Researcher: The target is a CoA-binding domain-containing protein from the TACK group.

Target sequence: MSKHGMNTIDIDKNSDDVIKRIYDFKNIAVVGMSPNEGKPSNYVPKYLIEKGYNVIPVNPIYGEILGKKSYPKVSDIPHQVDILDIFRKSEDVLPVVQDAILKNGIKVIWMQLGIYNMEAKEIAEEKGLSVIYNRCILKEHQRLF

Starting minibinder sequence: QYTPAQRRGRAFRARVFKEFKREKRRAAGLNPDDGEDEDVNDYDWDEFFEFVRRVRREEGEDDEEEQ

Predicted complex (target, then binder):
Amino acid sequence: MSKHGMNTIDIDKNSDDVIKRIYDFKNIAVVGMSPNEGKPSNYVPKYLIEKGYNVIPVNPIYGEILGKKSYPKVSDIPHQVDILDIFRKSEDVLPVVQDAILKNGIKVIWMQLGIYNMEAKEIAEEKGLSVIYNRCILKEHQRLF
Amino acid sequence: QYTPAQRRGRAFRARVFKEFKREKRRAAGLNPDDGEDEDVNDYDWDEFFEFVRRVRREEGEDDEEEQ
């Protein structure tokens, strides 16, 4: 008998065509972005910057990361945000999404590799947002482009 | 890279996070001077924001209720 049958987090059911179209959006808030070059929360958004995306760091300590002005919360960002790219622990995602859905114009919630929060997904989908989870936005970009 | 105002704001938040981490570690029965590998992503941000607001009030840095 398979132990629980679910030793890893599943991925979302979005087709490759849907995911590929998500990259037409350019304004990406990276929640939990880090100045530490050894972490995915640094080198992933660095990749996005290099590919021409408008990356907006969200971190409660730093005012700037990789040359970009950083904000303590998504709701503090005075500019358009299309995609929320989340590097927070699964149990900490919900308050991020609750804050973010109060801001107009967000279309996509992207929970990075190893991250999934069901309640956050349900709230986002009720507001009409697309939800990607347990995928790396850098790796999917490399795979689809 | 940073303006003088940005350097002052960054220094404040870094100091306050260090104090917050020490408090959380002490409450958990851990050595408050350890945890050098921990960063803000390891902690609840709403609790940190509440802690920041409290420190600002205590130091007189946040408020404008000038009547």

Modeller: Every structure and binding outcome here is predicted from modelled complexes of the two proteins, and none is measured.

Researcher: What does R10F do, in the binder's first helix?

Modeller: Predicted affinity rises, and this becomes the best design so far. The arginine only grazes target Y62, whereas the phenylalanine lies against target loop residues P60, I61, Y62, G63, Y71 and P72. A flat, nonpolar ring probably suits this patch better than a flexible, charged chain. The binder also shifts: R13 gains a hydrogen bond to the backbone of target P60, and the backbone of binder N41 bonds to target R88. Binder Y2 and R13 stop resting on target E64 and I61, respectively.

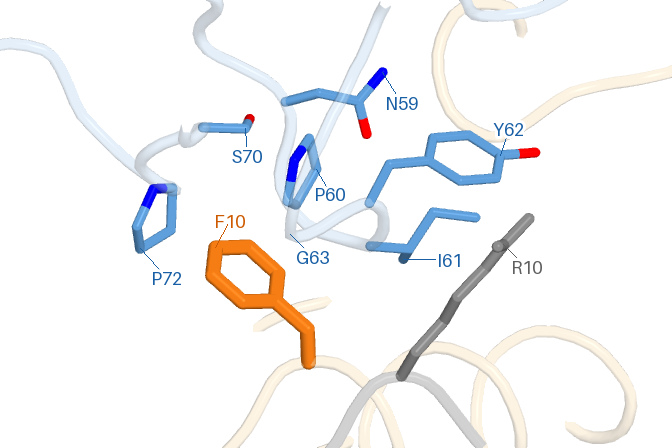
R10F, with the old side chain in gray, the new one in orange, and target residues including P60, I61, Y62 and P72 in blue. In every panel, a dashed line is a polar contact in that particular model; some don't hold up in repeat predictions, and the text doesn't count them.

Researcher: And E19R, further along that helix?

Modeller: It is predicted to be neutral, so E19 stays. Neither side chain makes a lasting contact with the target, which may be why reversing the charge matters so little.

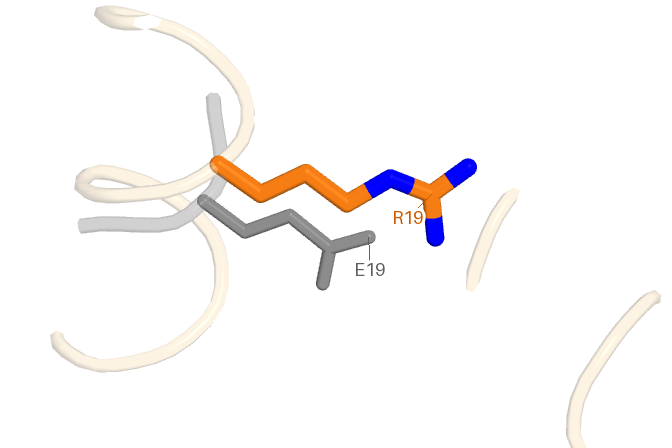
E19R on the binder, with no target residue near enough to draw.

Researcher: What happens with F17I?

Modeller: Computed binding goes down sharply, and F17 is retained. This first-helix phenylalanine rests on target I61. With isoleucine, the binder cannot be placed reliably, so there are no new contacts to interpret. The shorter, branched side chain is still hydrophobic, which suggests that hydrophobicity alone is insufficient here.

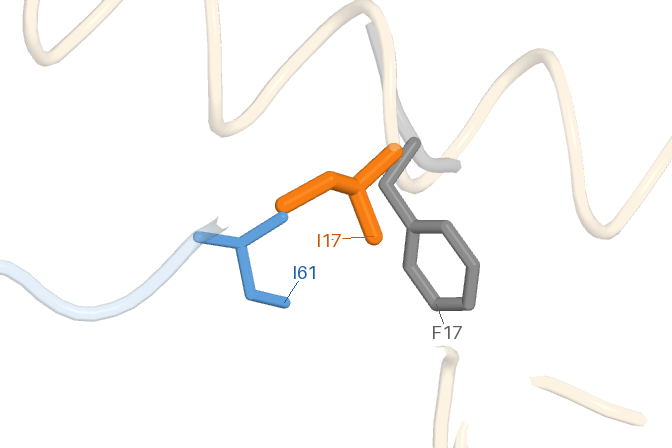
The F17I variant laid onto the earlier design's pose, beside target I61.

Researcher: How does F10L compare with the best design so far?

Modeller: It is inferior by the score, so F10 stays. Leucine keeps contact with target Y62 and G63 but loses P60, I61, Y71 and P72. It appears too small to span the surface that the ring covers.

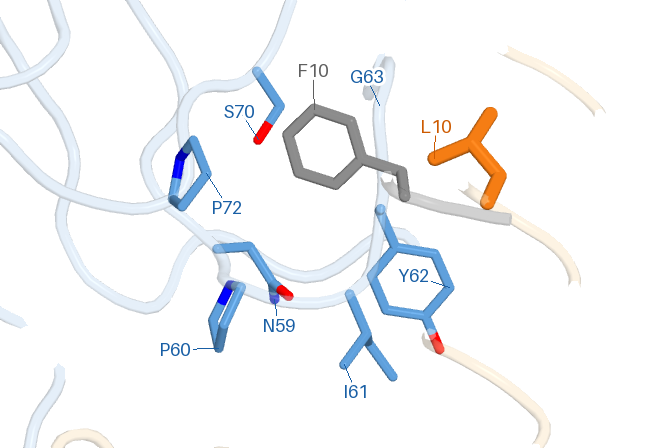
F10L beside the target's N59 to G63 stretch, S70 and P72.

Researcher: What about D44S, in the loop before the binder's second helix?

Modeller: Computed binding goes up, and D44S is carried forward with R10F. The aspartate sits near target D92, putting negative charges close together. Serine is uncharged and only brushes target R88 and D92, so the likely benefit is relief from repulsion. New packing also appears elsewhere: binder R13 against target P72, binder D39 against target Y62, and binder W45 against target N59.

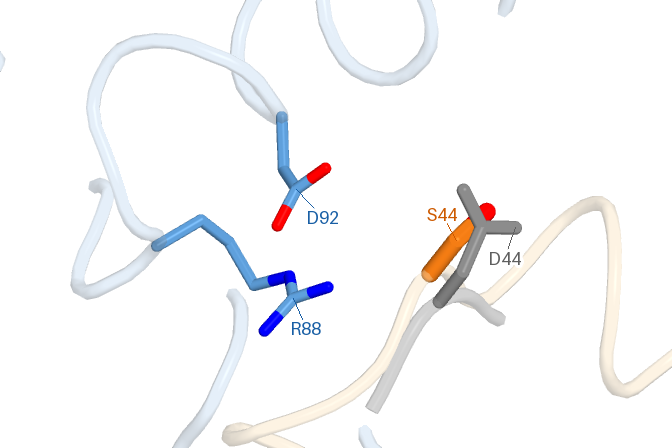
D44S with target R88 and D92.

Researcher: How does F17W fare?

Modeller: Predicted affinity falls steeply, and the mutation is dropped. Tryptophan still meets target I61, but binder F10 comes away from target P60, Y71 and P72. A salt bridge forms between binder D39 and target K39 without making up the loss. The larger ring may prevent the first helix from seating as before.

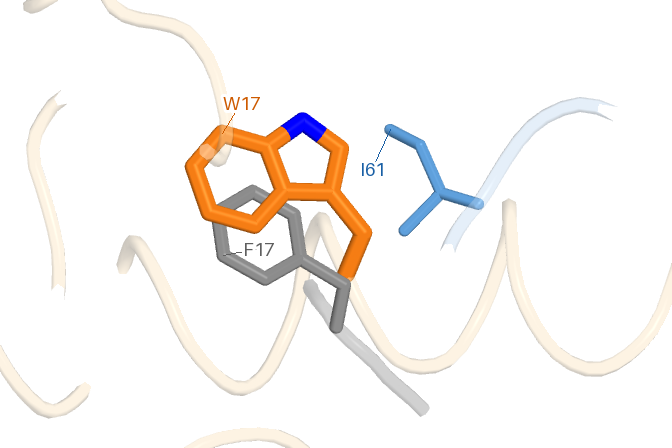
F17W next to target I61.

Researcher: What does F48R do in the second helix?

Modeller: It is predicted to be highly deleterious, so F48 remains. The phenylalanine covers target P60 and I61, while the arginine variant yields no dependable bound arrangement. Replacing a ring with a charged group on this nonpolar surface plausibly sacrifices packing and adds the cost of stripping water from the charge.

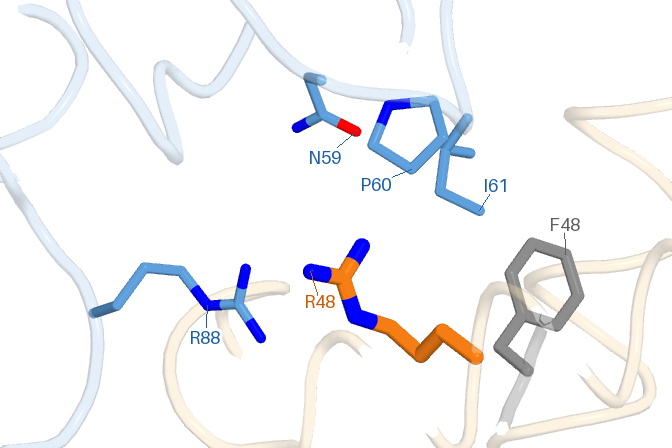
F48R with target N59, P60, I61 and R88.

Researcher: And R13F, back in the first helix?

Modeller: That variant is far inferior by the score, and R13 is kept. Arginine hydrogen-bonds to the backbone of target P60 and lies against P72. A phenylalanine side chain cannot make that bond and only skims target P60 and I61. Binder F10 again loses target P60, Y71 and P72, while binder D39 pairs with target K39. The arginine's reach and hydrogen bond may help hold F10 in place.

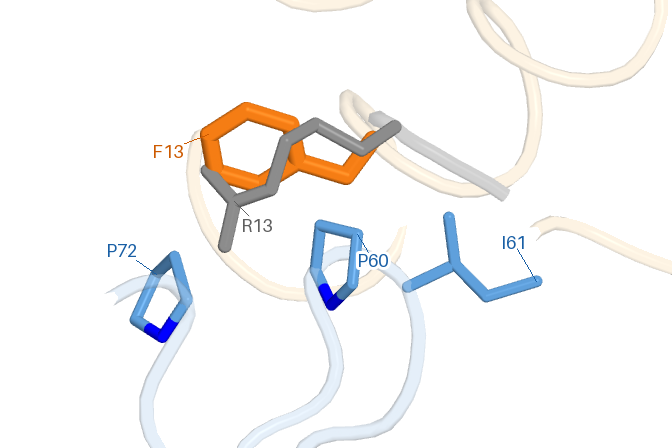
R13F with target P60, I61 and P72.

Researcher: What is the outcome of D39L, in the loop between the binder's helices?

Modeller: Computed binding goes down a long way, so D39 stays. In the best design so far, the aspartate both hydrogen-bonds to and leans on target Y62. Leucine finds no stable partner, the binder shifts, and its F10 loses target P60, Y71 and P72. I infer that this polar contact helps set the binder's orientation.

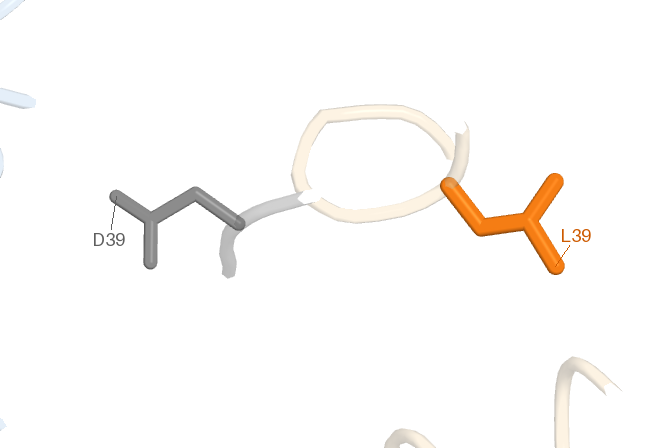
D39L with the old binder laid onto the new pose and no target residue close enough to show.

Researcher: What if F10R restores the starting residue, now with S44 present?

Modeller: Predicted affinity falls heavily, and F10 is retained. Phenylalanine spans target P60 to G63 and S70 to P72, but arginine rests only on G63. Binder D39 also loses its hydrogen bond and packing with target Y62. Together with D39L, this suggests that binder positions 10 and 39 support each other's contacts.

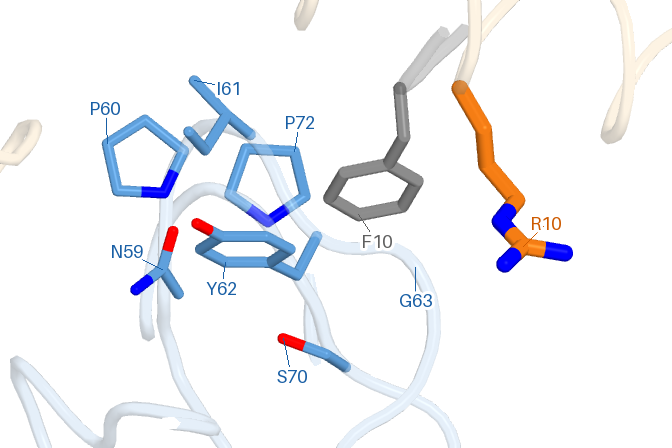
F10R beside target residues including P60, Y62, G63 and P72.

Researcher: What about Y2L, near the binder's N-terminus?

Modeller: It is predicted to be beneficial, making Y2L/R10F/D44S the best design so far. The tyrosine it replaces has no persistent target contact by this stage, whereas leucine settles against target G63 and K69. A compact aliphatic side chain may fit more easily against the glycine backbone and the hydrocarbon part of the lysine.

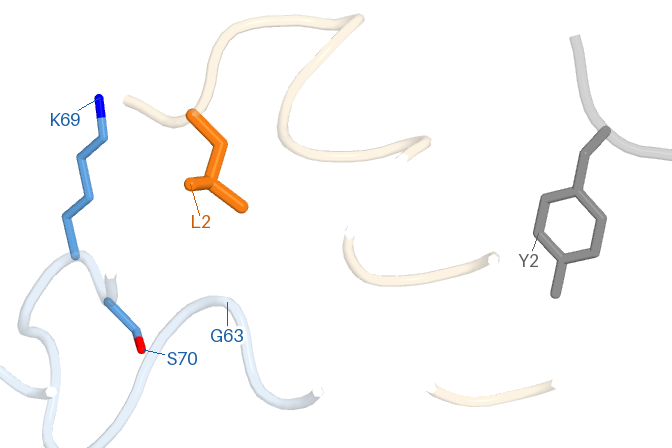
Y2L with target G63, K69 and S70, the old binder laid onto the new pose.

Researcher: How does F10Y do on that background?

Modeller: Computed binding is essentially unchanged, so F10 stays. Tyrosine covers the same target residues and adds hydrogen bonds to the backbones of target N59, S70 and Y71, as well as to the S70 side chain. Those bonds may merely repay the cost of taking the hydroxyl out of water, leaving the shared aromatic ring as the main contributor.

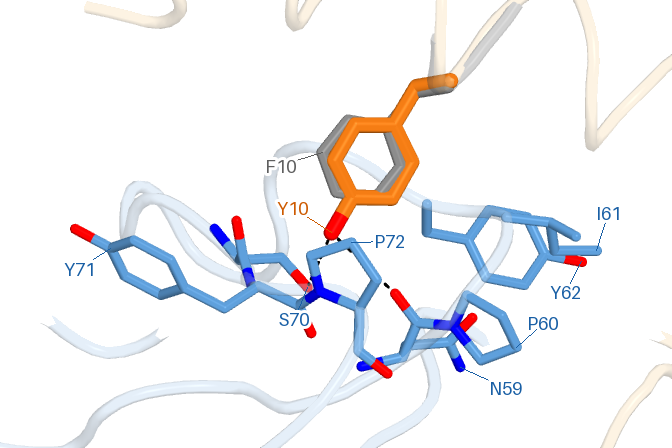
F10Y with target N59 to Y62 and S70 to P72.

Researcher: What comes of F17Q?

Modeller: It is predicted to be very harmful and is set aside. Glutamine puts a polar amide where the ring meets target I61, and the modelled complex is too uncertain to read. With isoleucine and tryptophan also faring badly, binder position 17 seems to need phenylalanine's size and shape as well as its nonpolar character.

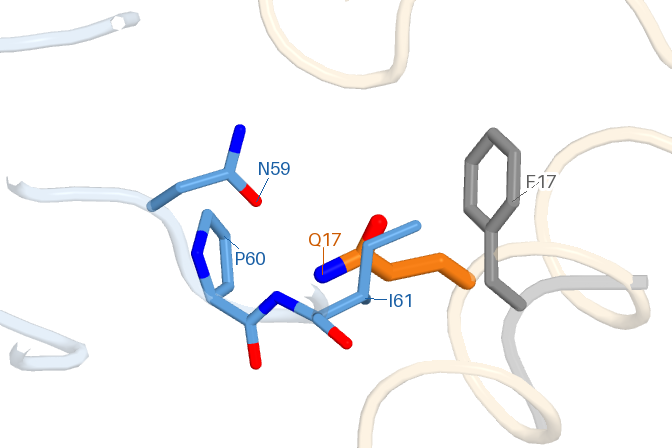
The F17Q variant laid onto the earlier design's pose, with target N59, P60 and I61.

Researcher: And D42N, in the binder's connecting loop?

Modeller: Predicted affinity holds about level, and D42 is kept. Both residues hydrogen-bond to target K89 through their own backbone, so the contact probably depends little on which side chain is present.

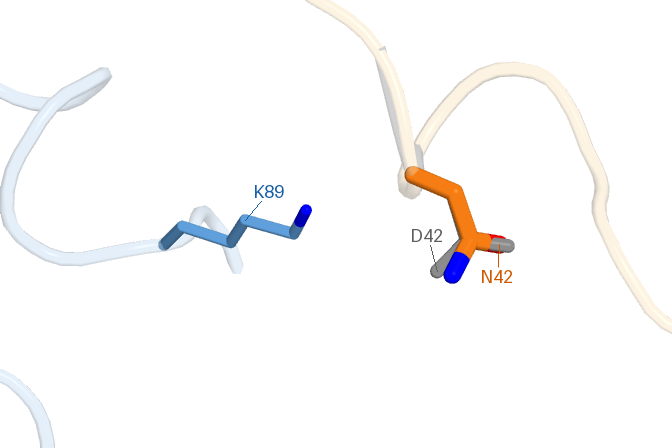
D42N beside target K89.

Researcher: What does F49Y do?

Modeller: It is predicted to be harmless but brings no gain, so F49 remains. This second-helix phenylalanine sits against target P60, P72 and K73. Tyrosine keeps P60 and K73 and exchanges the packing on P72 for a hydrogen bond to its backbone, apparently an even trade.

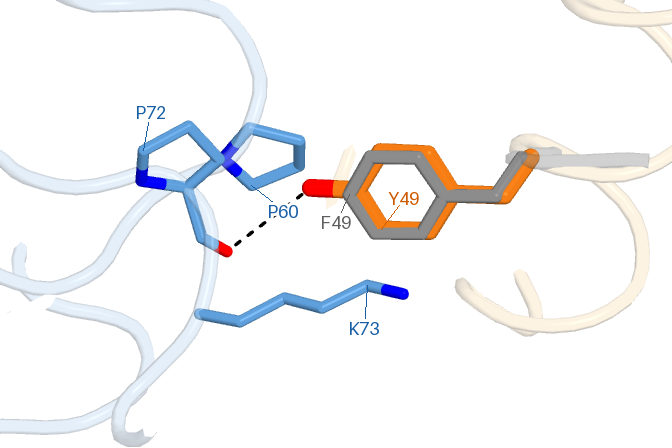
F49Y with target P60, P72 and K73.

Researcher: How about F10T?

Modeller: Computed binding goes down, and F10 stays. Threonine touches target Y62 and hydrogen-bonds to the backbone of G63, but gives up the rest of the ring's footprint. Other contacts rearrange: binder L2 trades target K69 for E64, binder R13 trades target P72 for I61, binder Q6 loses its hydrogen bond to target K69, and binder D39 gains a salt bridge to target K39. As with leucine, reduced coverage is the likely cause.

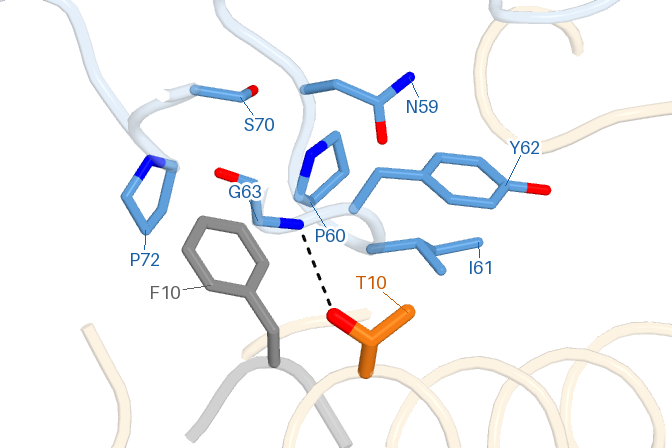
F10T among target residues including P60, Y62, G63 and P72.

Researcher: What happens with E66T, in the binder's C-terminal tail?

Modeller: The variant is about equal by the score and is not carried forward. Glutamate makes only glancing contact with target P72, and threonine has no regular partner, so little seems to be at stake here.

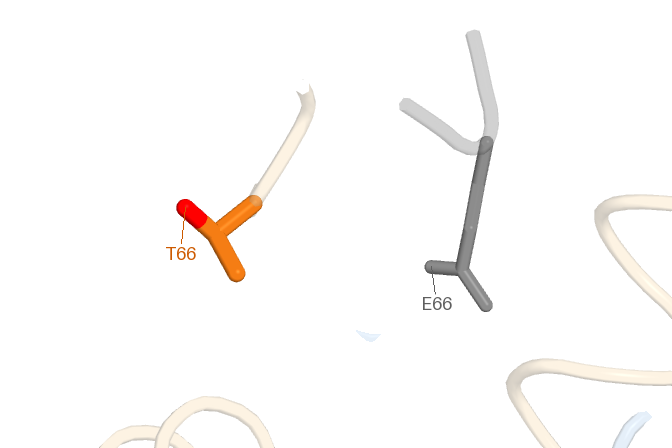
E66T with the old binder laid onto the new pose and no target residue within drawing range.

Researcher: And D46Y, in the second helix?

Modeller: It is predicted to be neutral, so D46 stays. Aspartate just reaches target P95, and tyrosine forms no consistent contact. An added aromatic ring presumably offers little unless it faces a surface it can lie against.

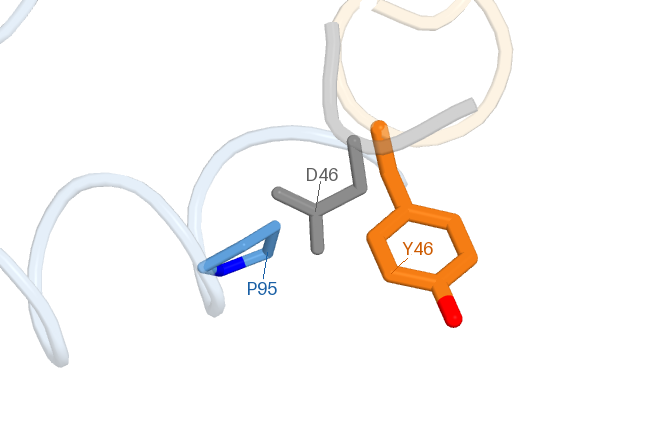
D46Y near target P95.

Researcher: Which design is best overall?

Modeller: It is Y2L/R10F/D44S, with predicted binding far above that of the start and a confidently modelled interface.

Its sequence is: QLTPAQRRGFAFRARVFKEFKREKRRAAGLNPDDGEDEDVNDYSWDEFFEFVRRVRREEGEDDEEEQ

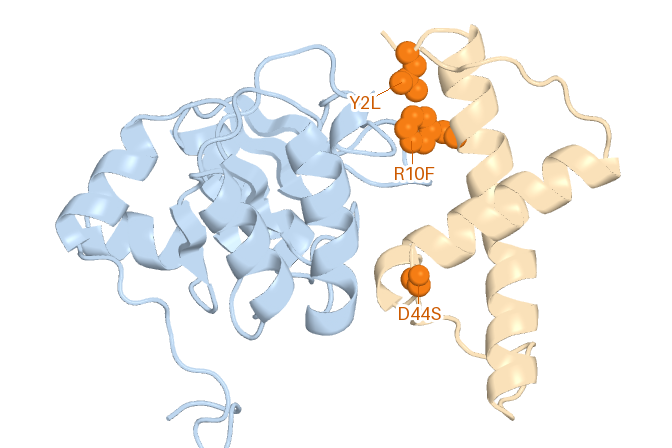
The whole final complex, with the target in pale blue, the binder in pale orange, and the side chains changed by Y2L/R10F/D44S as orange spheres.

Researcher: What does this target want from a binder?

Modeller: The predictions favor aromatic coverage of the target loops at P60 to G63 and S70 to K73. Binder position 10 does best with phenylalanine or tyrosine, and position 49 accepts either. Positions 17 and 48 favor phenylalanine, although only arginine is compared at 48. At the edge, leucine is preferred to tyrosine at binder position 2. Binder V40 and W45 add packing around target P60, but no variant tests them.

They also favor well-placed polar contacts: binder R13 to the backbone of target P60, and binder D39 to target Y62. The backbone of binder residues 41 to 43 bonds to target R88 and K89, and a small, uncharged serine suits binder position 44.

The predictions argue against a negative charge beside target D92, a nonaromatic residue at binder position 10, a different size or polarity at 17, arginine at 48, and hydrophobic replacements at 13 or 39. The added hydroxyls at 10 and 49 and the mutations at 19, 42, 46 and 66 leave computed binding about where it is.